Biochemist: A lone tyrosine sits among the mostly helical residues of this site, on a VapC family toxin from a Hymenobacter type II toxin-antitoxin system.

The target: MSPTLLDTDTLSLLLRQQPTVDSRAYEYMQVQGVLQFSIITYYESLSGLLYRDARQQLRQFQQLVALHEIVPLTTESVAISARIEADLRSRGQSIGPTDTLIAGIALANNLQLATNNTRHFSRIEGLQLVNWTQ

The starting minibinder: RRRDDDEDEELEEALLELFDEIFEIYYDPIHNNPDITPDERKELIISFFPFRRAFFRLLYAYFDR

Modelled complex:
Amino acid sequence: MSPTLLDTDTLSLLLRQQPTVDSRAYEYMQVQGVLQFSIITYYESLSGLLYRDARQQLRQFQQLVALHEIVPLTTESVAISARIEADLRSRGQSIGPTDTLIAGIALANNLQLATNNTRHFSRIEGLQLVNWTQ
Amino acid sequence: RRRDDDEDEELEEALLELFDEIFEIYYDPIHNNPDITPDERKELIISFFPFRRAFFRLLYAYFDR
Repeated sequence: MSPTLLDTDTLSLLLRQQPTVDSRAYEYMQVQGVLQFSIITYYESLSGLLYRDARQQLRQFQQLVALHEIVPLTTESVAISARIEADLRSRGQSIGPTDTLIAGIALANNLQLATNNTRHFSRIEGLQLVNWTQ
Repeated sequence: RRRDDDEDEELEEALLELFDEIFEIYYDPIHNNPDITPDERKELIISFFPFRRAFFRLLYAYFDR
């Protein structure tokens, strides 16, 4: 399995132990040793849990995250995200700003993206997609 | 009757505290052992995953979640 960045929805399914995502994550870790998700996904997951005051789920989120890798924003990844946004906007096909930032992180680090939102991310040339719900 | 809800909540909390204690067994060497090798770190992270899955599957089955 190739090096992979997990998007926010895939991480959420993993936290809830959806059987297919859970099995794919385990298989992935046998090869790659650690899960990777972006600083954007960390922000989205954390903000959602704090908003809902979901203290137990927040604890489990932070425990899982502490064992794995958070991939940061960099000047390089943001530049890639900006080019993606400009291209998509010129075609009337913008995807939300957090999605373009996630895509930039994946491309800058030569990671494929695990997502079930293939409609949005398929608009980005050069981004390899996998769907761990399947 | 009252046993069903209050006792279940207390038991579930105690089991989650046990999970937290077991989590520390994995977390501590990963983050606080300066001599841990990359392979040892990988094996701890990998082995925690099926433990977490088994624990929560049993917990959810017992509490009908």

How do they meet?

Structural biologist: Every structure and binding outcome here is computed, not measured. The binder's first helix runs past target Gln56, Arg59, Gln63 and Leu67, while its second covers that tyrosine, Tyr26. Each trial makes replacements in the parent, the best binder design so far.

Biochemist: What comes of Glu9Asp with Ser47Asp?

Structural biologist: The pair gives a better predicted binder and becomes the parent. Neither position had steady contacts, and now Asp9 just grazes target Arg55. Binder Glu12 and Glu13 gain salt bridges to target Arg55 and Arg59, perhaps outweighing lost hydrogen bonds to the target's backbone. Neither replacement can be credited alone.

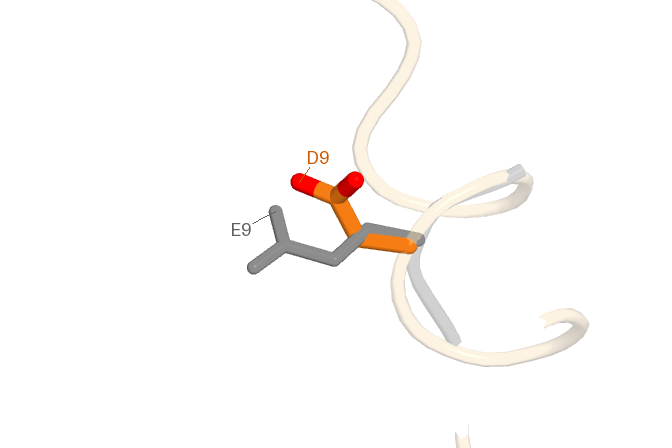
Glu9Asp, with the old binder overlaid on the new pose: old side chain gray, new orange, and target residues, blue elsewhere, too distant to draw. These views use one predicted model apiece and draw its polar contacts as dashes; some don't hold up in repeat predictions, and the text doesn't count them.

Biochemist: And Phe23Met, in the first helix?

Structural biologist: It is a poorer predicted binder. Phenylalanine rests against target Gln63 and Leu67, whereas methionine keeps only Gln63, and binder Phe48 also loses Leu67. A broad ring may hold this patch together better than a flexible chain.

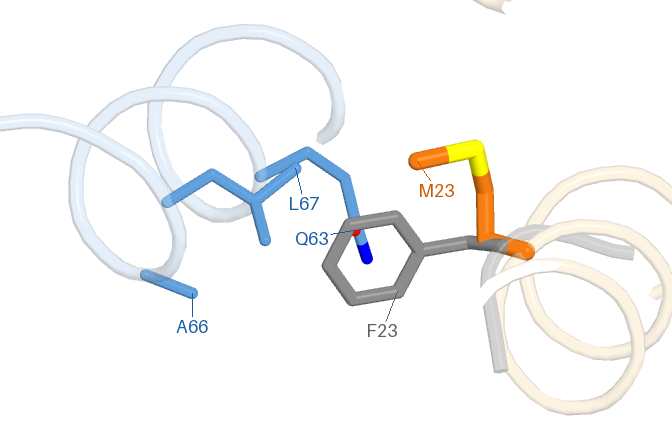
Phe23Met with target Gln63, Ala66 and Leu67.

Biochemist: What about Asp20Gln?

Structural biologist: This better predicted binder is the new parent. Glutamine gives up the salt bridge to target Arg59 but still lies against it and hydrogen-bonds to target Gln63. Binder Glu12 and Phe56 gain packing, so the longer, neutral side chain may let the helices settle more snugly.

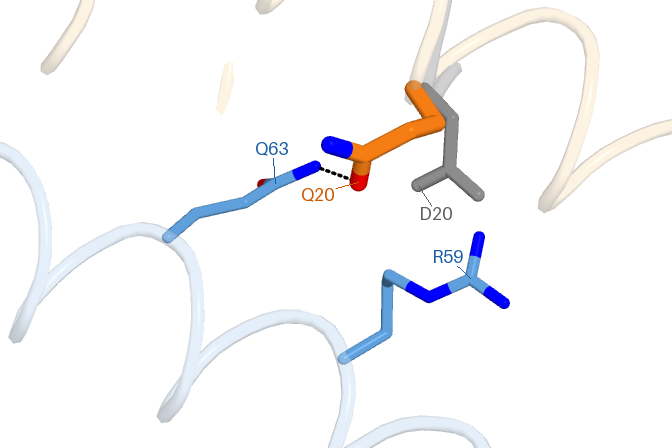
Asp20Gln with target Arg59 and Gln63.

Biochemist: How does Glu12Tyr fare?

Structural biologist: It is a far poorer predicted binder, with no reliable placement. Glutamate pairs with target Arg55 and hydrogen-bonds to Gln56. A bulky, neutral ring cannot supply that salt bridge, which likely matters.

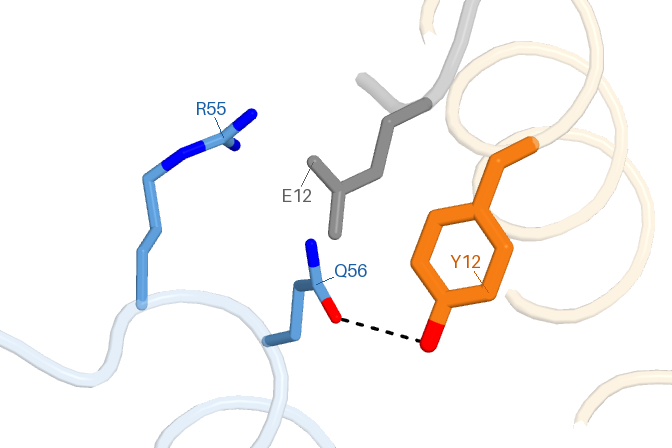
Glu12Tyr with target Arg55 and Gln56.

Biochemist: Leu59Ser, in the second helix?

Structural biologist: A much poorer predicted binder results. Leucine leans on target Gln56, while little serine makes no lasting contact. The binder shifts and its Glu12 loses target Arg55, suggesting that leucine braces this end.

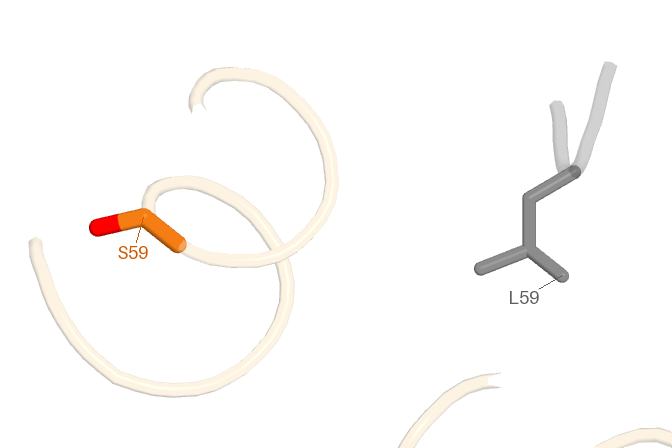
Leu59Ser, with the old binder overlaid on the new pose and no target residue near enough to draw.

Biochemist: Suppose Ile46Thr and Phe48His come together?

Structural biologist: They make a far poorer predicted binder, of uncertain position. In the parent, Ile46 covers target Tyr26, Met29 and Gln30, and Phe48 meets Leu67. Both replacements add polarity at greasy contacts, and either could be responsible.

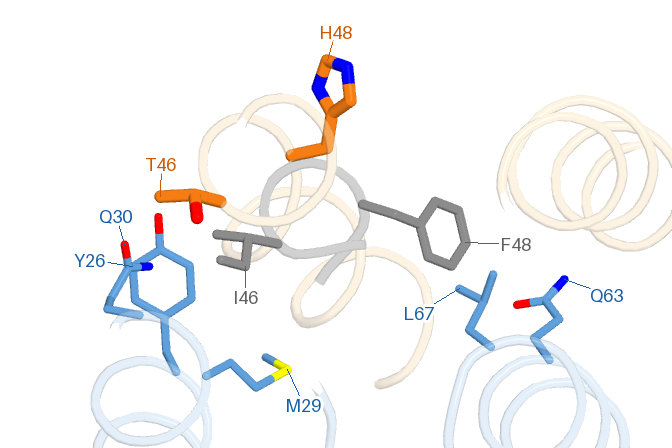
Ile46Thr and Phe48His, overlaid on the parent's pose, with target Tyr26, Met29, Gln30, Gln63 and Leu67.

Biochemist: What does Phe49Met do?

Structural biologist: That design is a much poorer predicted binder. The ring nestles among target Leu14, Asp22, Ala25, Tyr26 and Met29. Methionine reaches only Met29 and Leu64, apparently leaving the pocket underfilled.

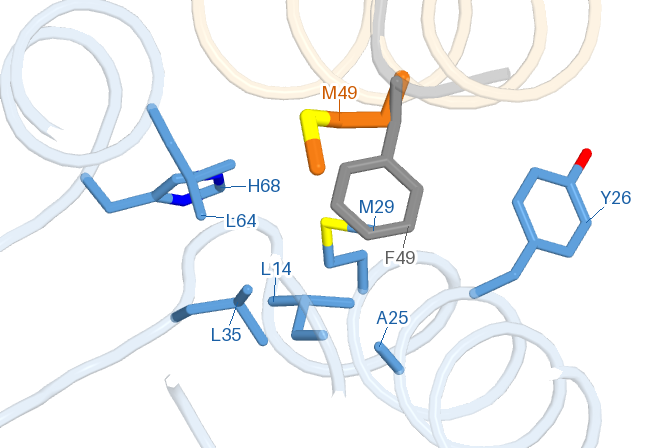
Phe49Met with target residues including Leu14, Tyr26, Met29 and Leu64.

Biochemist: And Gln20Asn?

Structural biologist: It yields a far poorer predicted binder. Asparagine stays against target Arg59 and adds hydrogen bonds to Gln56, but now bonds to Gln63 through its own backbone. The binder moves, breaking its Glu12 salt bridge. Length alone cannot explain this, since the equally short aspartate allowed that bridge.

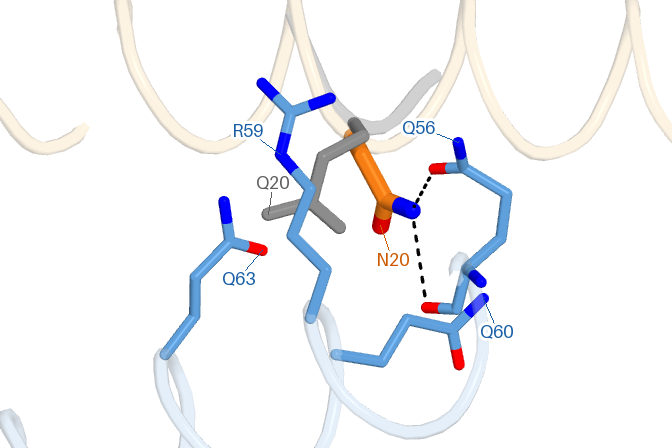
Gln20Asn, with the old binder overlaid on the new pose, near target Gln56, Arg59, Gln60 and Gln63.

Biochemist: How about Phe23Asn with Arg52Tyr?

Structural biologist: The combination is a much poorer predicted binder and finds no convincing pose. It removes both the ring on target Leu67 and the arginine that pairs with target Asp22 and hydrogen-bonds to Gln60. Their effects cannot be separated.

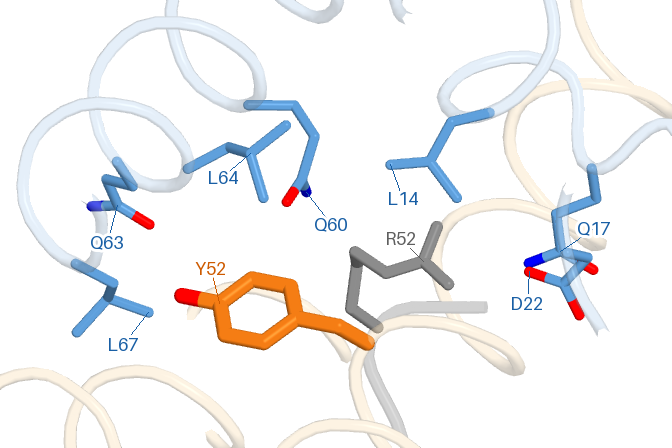
Arg52Tyr with target residues including Asp22, Gln60 and Leu64.

Biochemist: What follows from Lys42Asp?

Structural biologist: A far poorer predicted binder, with no trustworthy docking. Lysine lies along target Gln30 and Gly33 and hydrogen-bonds to the Gln30 backbone. Aspartate is short and cannot donate that bond, and its charge may suit nearby carbonyl oxygens badly.

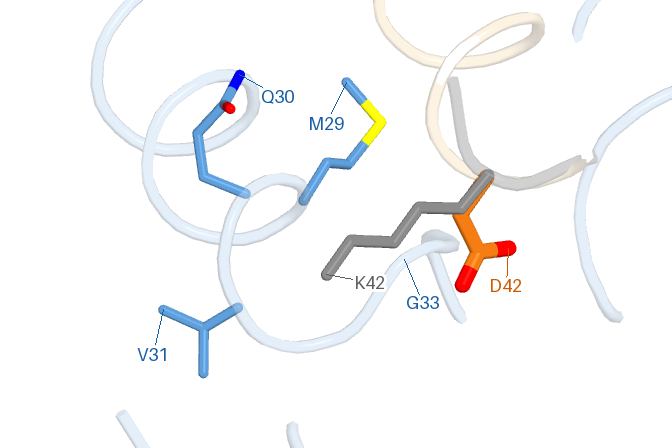
Lys42Asp, overlaid on the parent's pose, with target Met29, Gln30, Val31 and Gly33.

Biochemist: Glu12Leu together with Phe56Lys?

Structural biologist: This too is a far poorer predicted binder, and its pose is unresolved. Leucine cannot pair with target Arg55, while lysine puts positive charge where a ring packed against target Gln56, Arg59 and Gln60. Either might cause the drop.

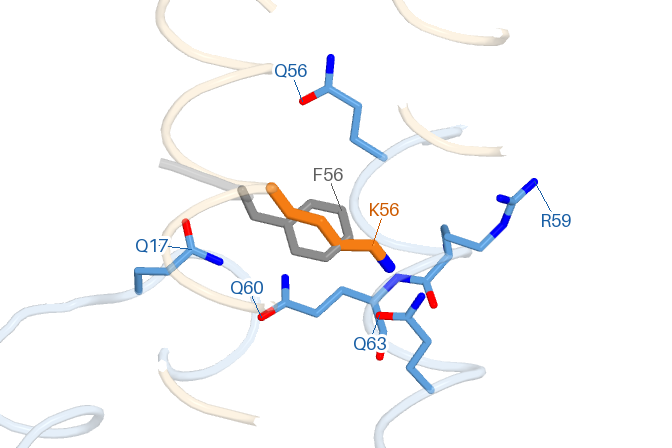
Phe56Lys, overlaid on the parent's pose, with target residues including Gln56, Arg59 and Gln60.

Biochemist: Where does Phe49Leu land?

Structural biologist: It is a much poorer predicted binder that cannot be placed with confidence. Like methionine, leucine is hydrophobic, so the pocket beside target Tyr26 seems to need the ring's size and flatness as well.

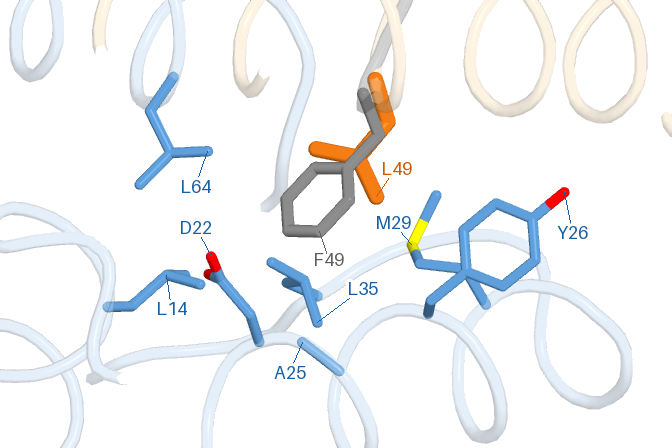
Phe49Leu with target residues including Leu14, Ala25, Tyr26 and Met29.

Biochemist: And Glu17Leu, back in the first helix?

Structural biologist: The result is a far poorer predicted binder. Glutamate only brushes target Arg59, and leucine makes no stable contact, yet binder Glu12 loses its bonds to target Arg55 and Gln56. Such a faint contact explains little, though negative charge near the arginines may help.

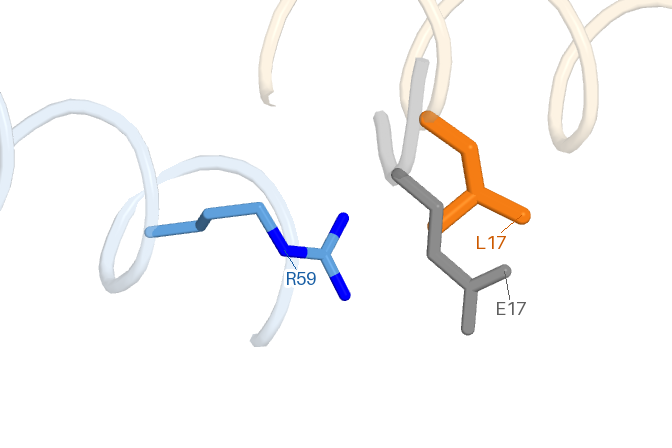
Glu17Leu with target Arg59.

Biochemist: What of Phe23His with Arg57Gln?

Structural biologist: Together they give a much poorer predicted binder, lacking a dependable pose. Histidine is more polar than the ring that lay on target Leu67, and glutamine is shorter than the arginine that touched target Gln17. Which matters more is unclear.

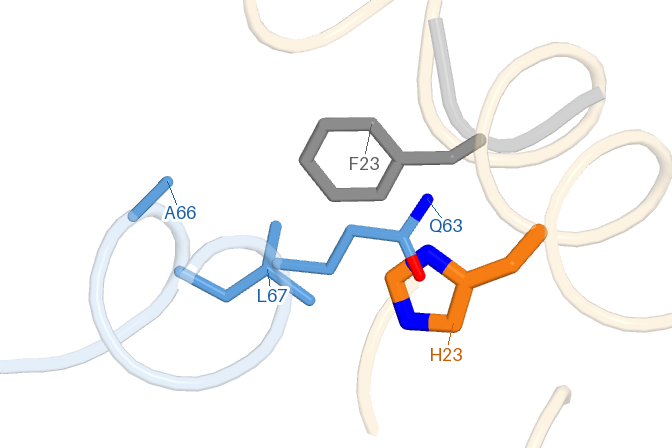
Phe23His with target Gln63, Ala66 and Leu67.

Biochemist: How does Phe56Tyr turn out?

Structural biologist: It is a better predicted binder and takes over as parent. The ring leaves target Arg59 but stays against Gln56 and Gln60, and the residue gains hydrogen bonds to Gln63 and the Gln60 backbone. The added hydroxyl appears to suit this polar, glutamine-rich surface.

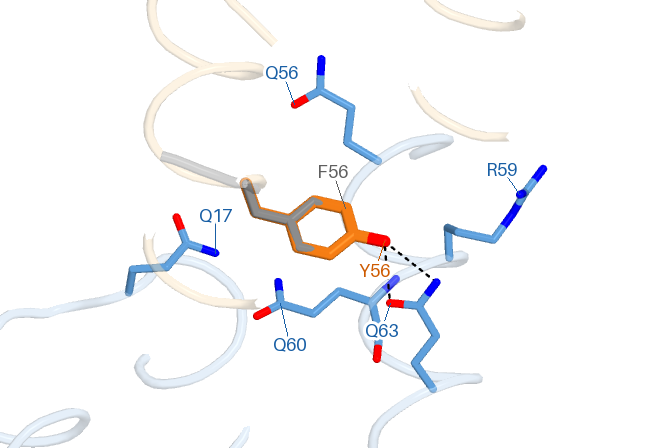
Phe56Tyr with target residues including Gln56, Gln60 and Gln63.

Biochemist: And Pro50Leu?

Structural biologist: That makes a poorer predicted binder. Both residues touch target Tyr26, but despite extra packing on target Leu67, binder Glu12 loses its bonds to Arg55 and Gln56. Proline may shape the second helix usefully, though the local contact doesn't explain the decline.

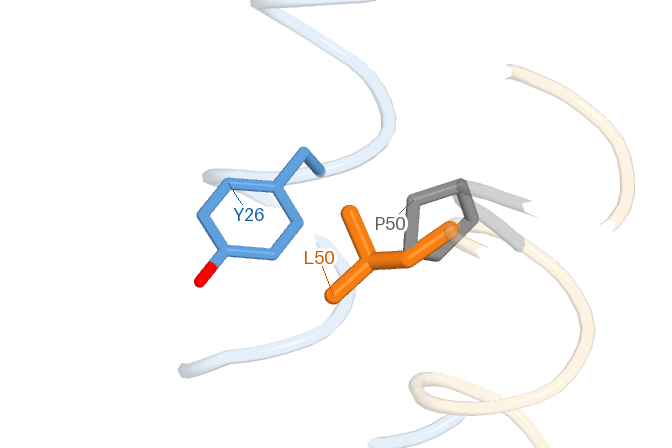
Pro50Leu with target Tyr26.

Biochemist: Which design is best overall?

Structural biologist: The one carrying Glu9Asp, Ser47Asp, Asp20Gln and Phe56Tyr. It is a far better predicted binder than the start, with a confidently modelled interface.

Its sequence: RRRDDDEDDELEEALLELFQEIFEIYYDPIHNNPDITPDERKELIIDFFPFRRAFYRLLYAYFDR

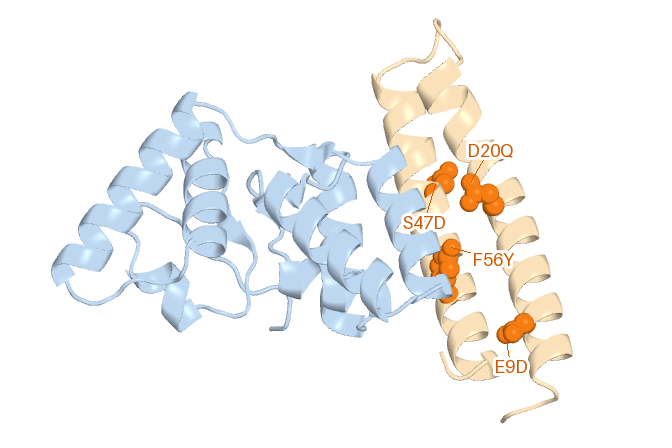
The final complex, target pale blue and binder pale orange, with side chains that differ from the start as orange spheres.

Biochemist: So what does this target want?

Structural biologist: The predictions favor binder phenylalanines at position 49, in the pocket beside target Tyr26, and at 23, on target Leu67. They favor acids facing target Arg55 and Arg59, notably binder Glu12 and Glu17, and binder Gln20 and Tyr56 hydrogen-bonding to target Gln63. Binder Lys42 reaches the target's backbone, with Pro50 and Leu59 in support. Binder Ile46, Phe48, Arg52 and Arg57 also line the interface, but change only in paired trials, so their individual worth is uncertain.

Avoid trading those phenylalanines for non-aromatic chains, removing those acids, reversing the charge at 42, shrinking Leu59 or putting asparagine at 20. A new contact seems of little use when it unseats the rest of the interface.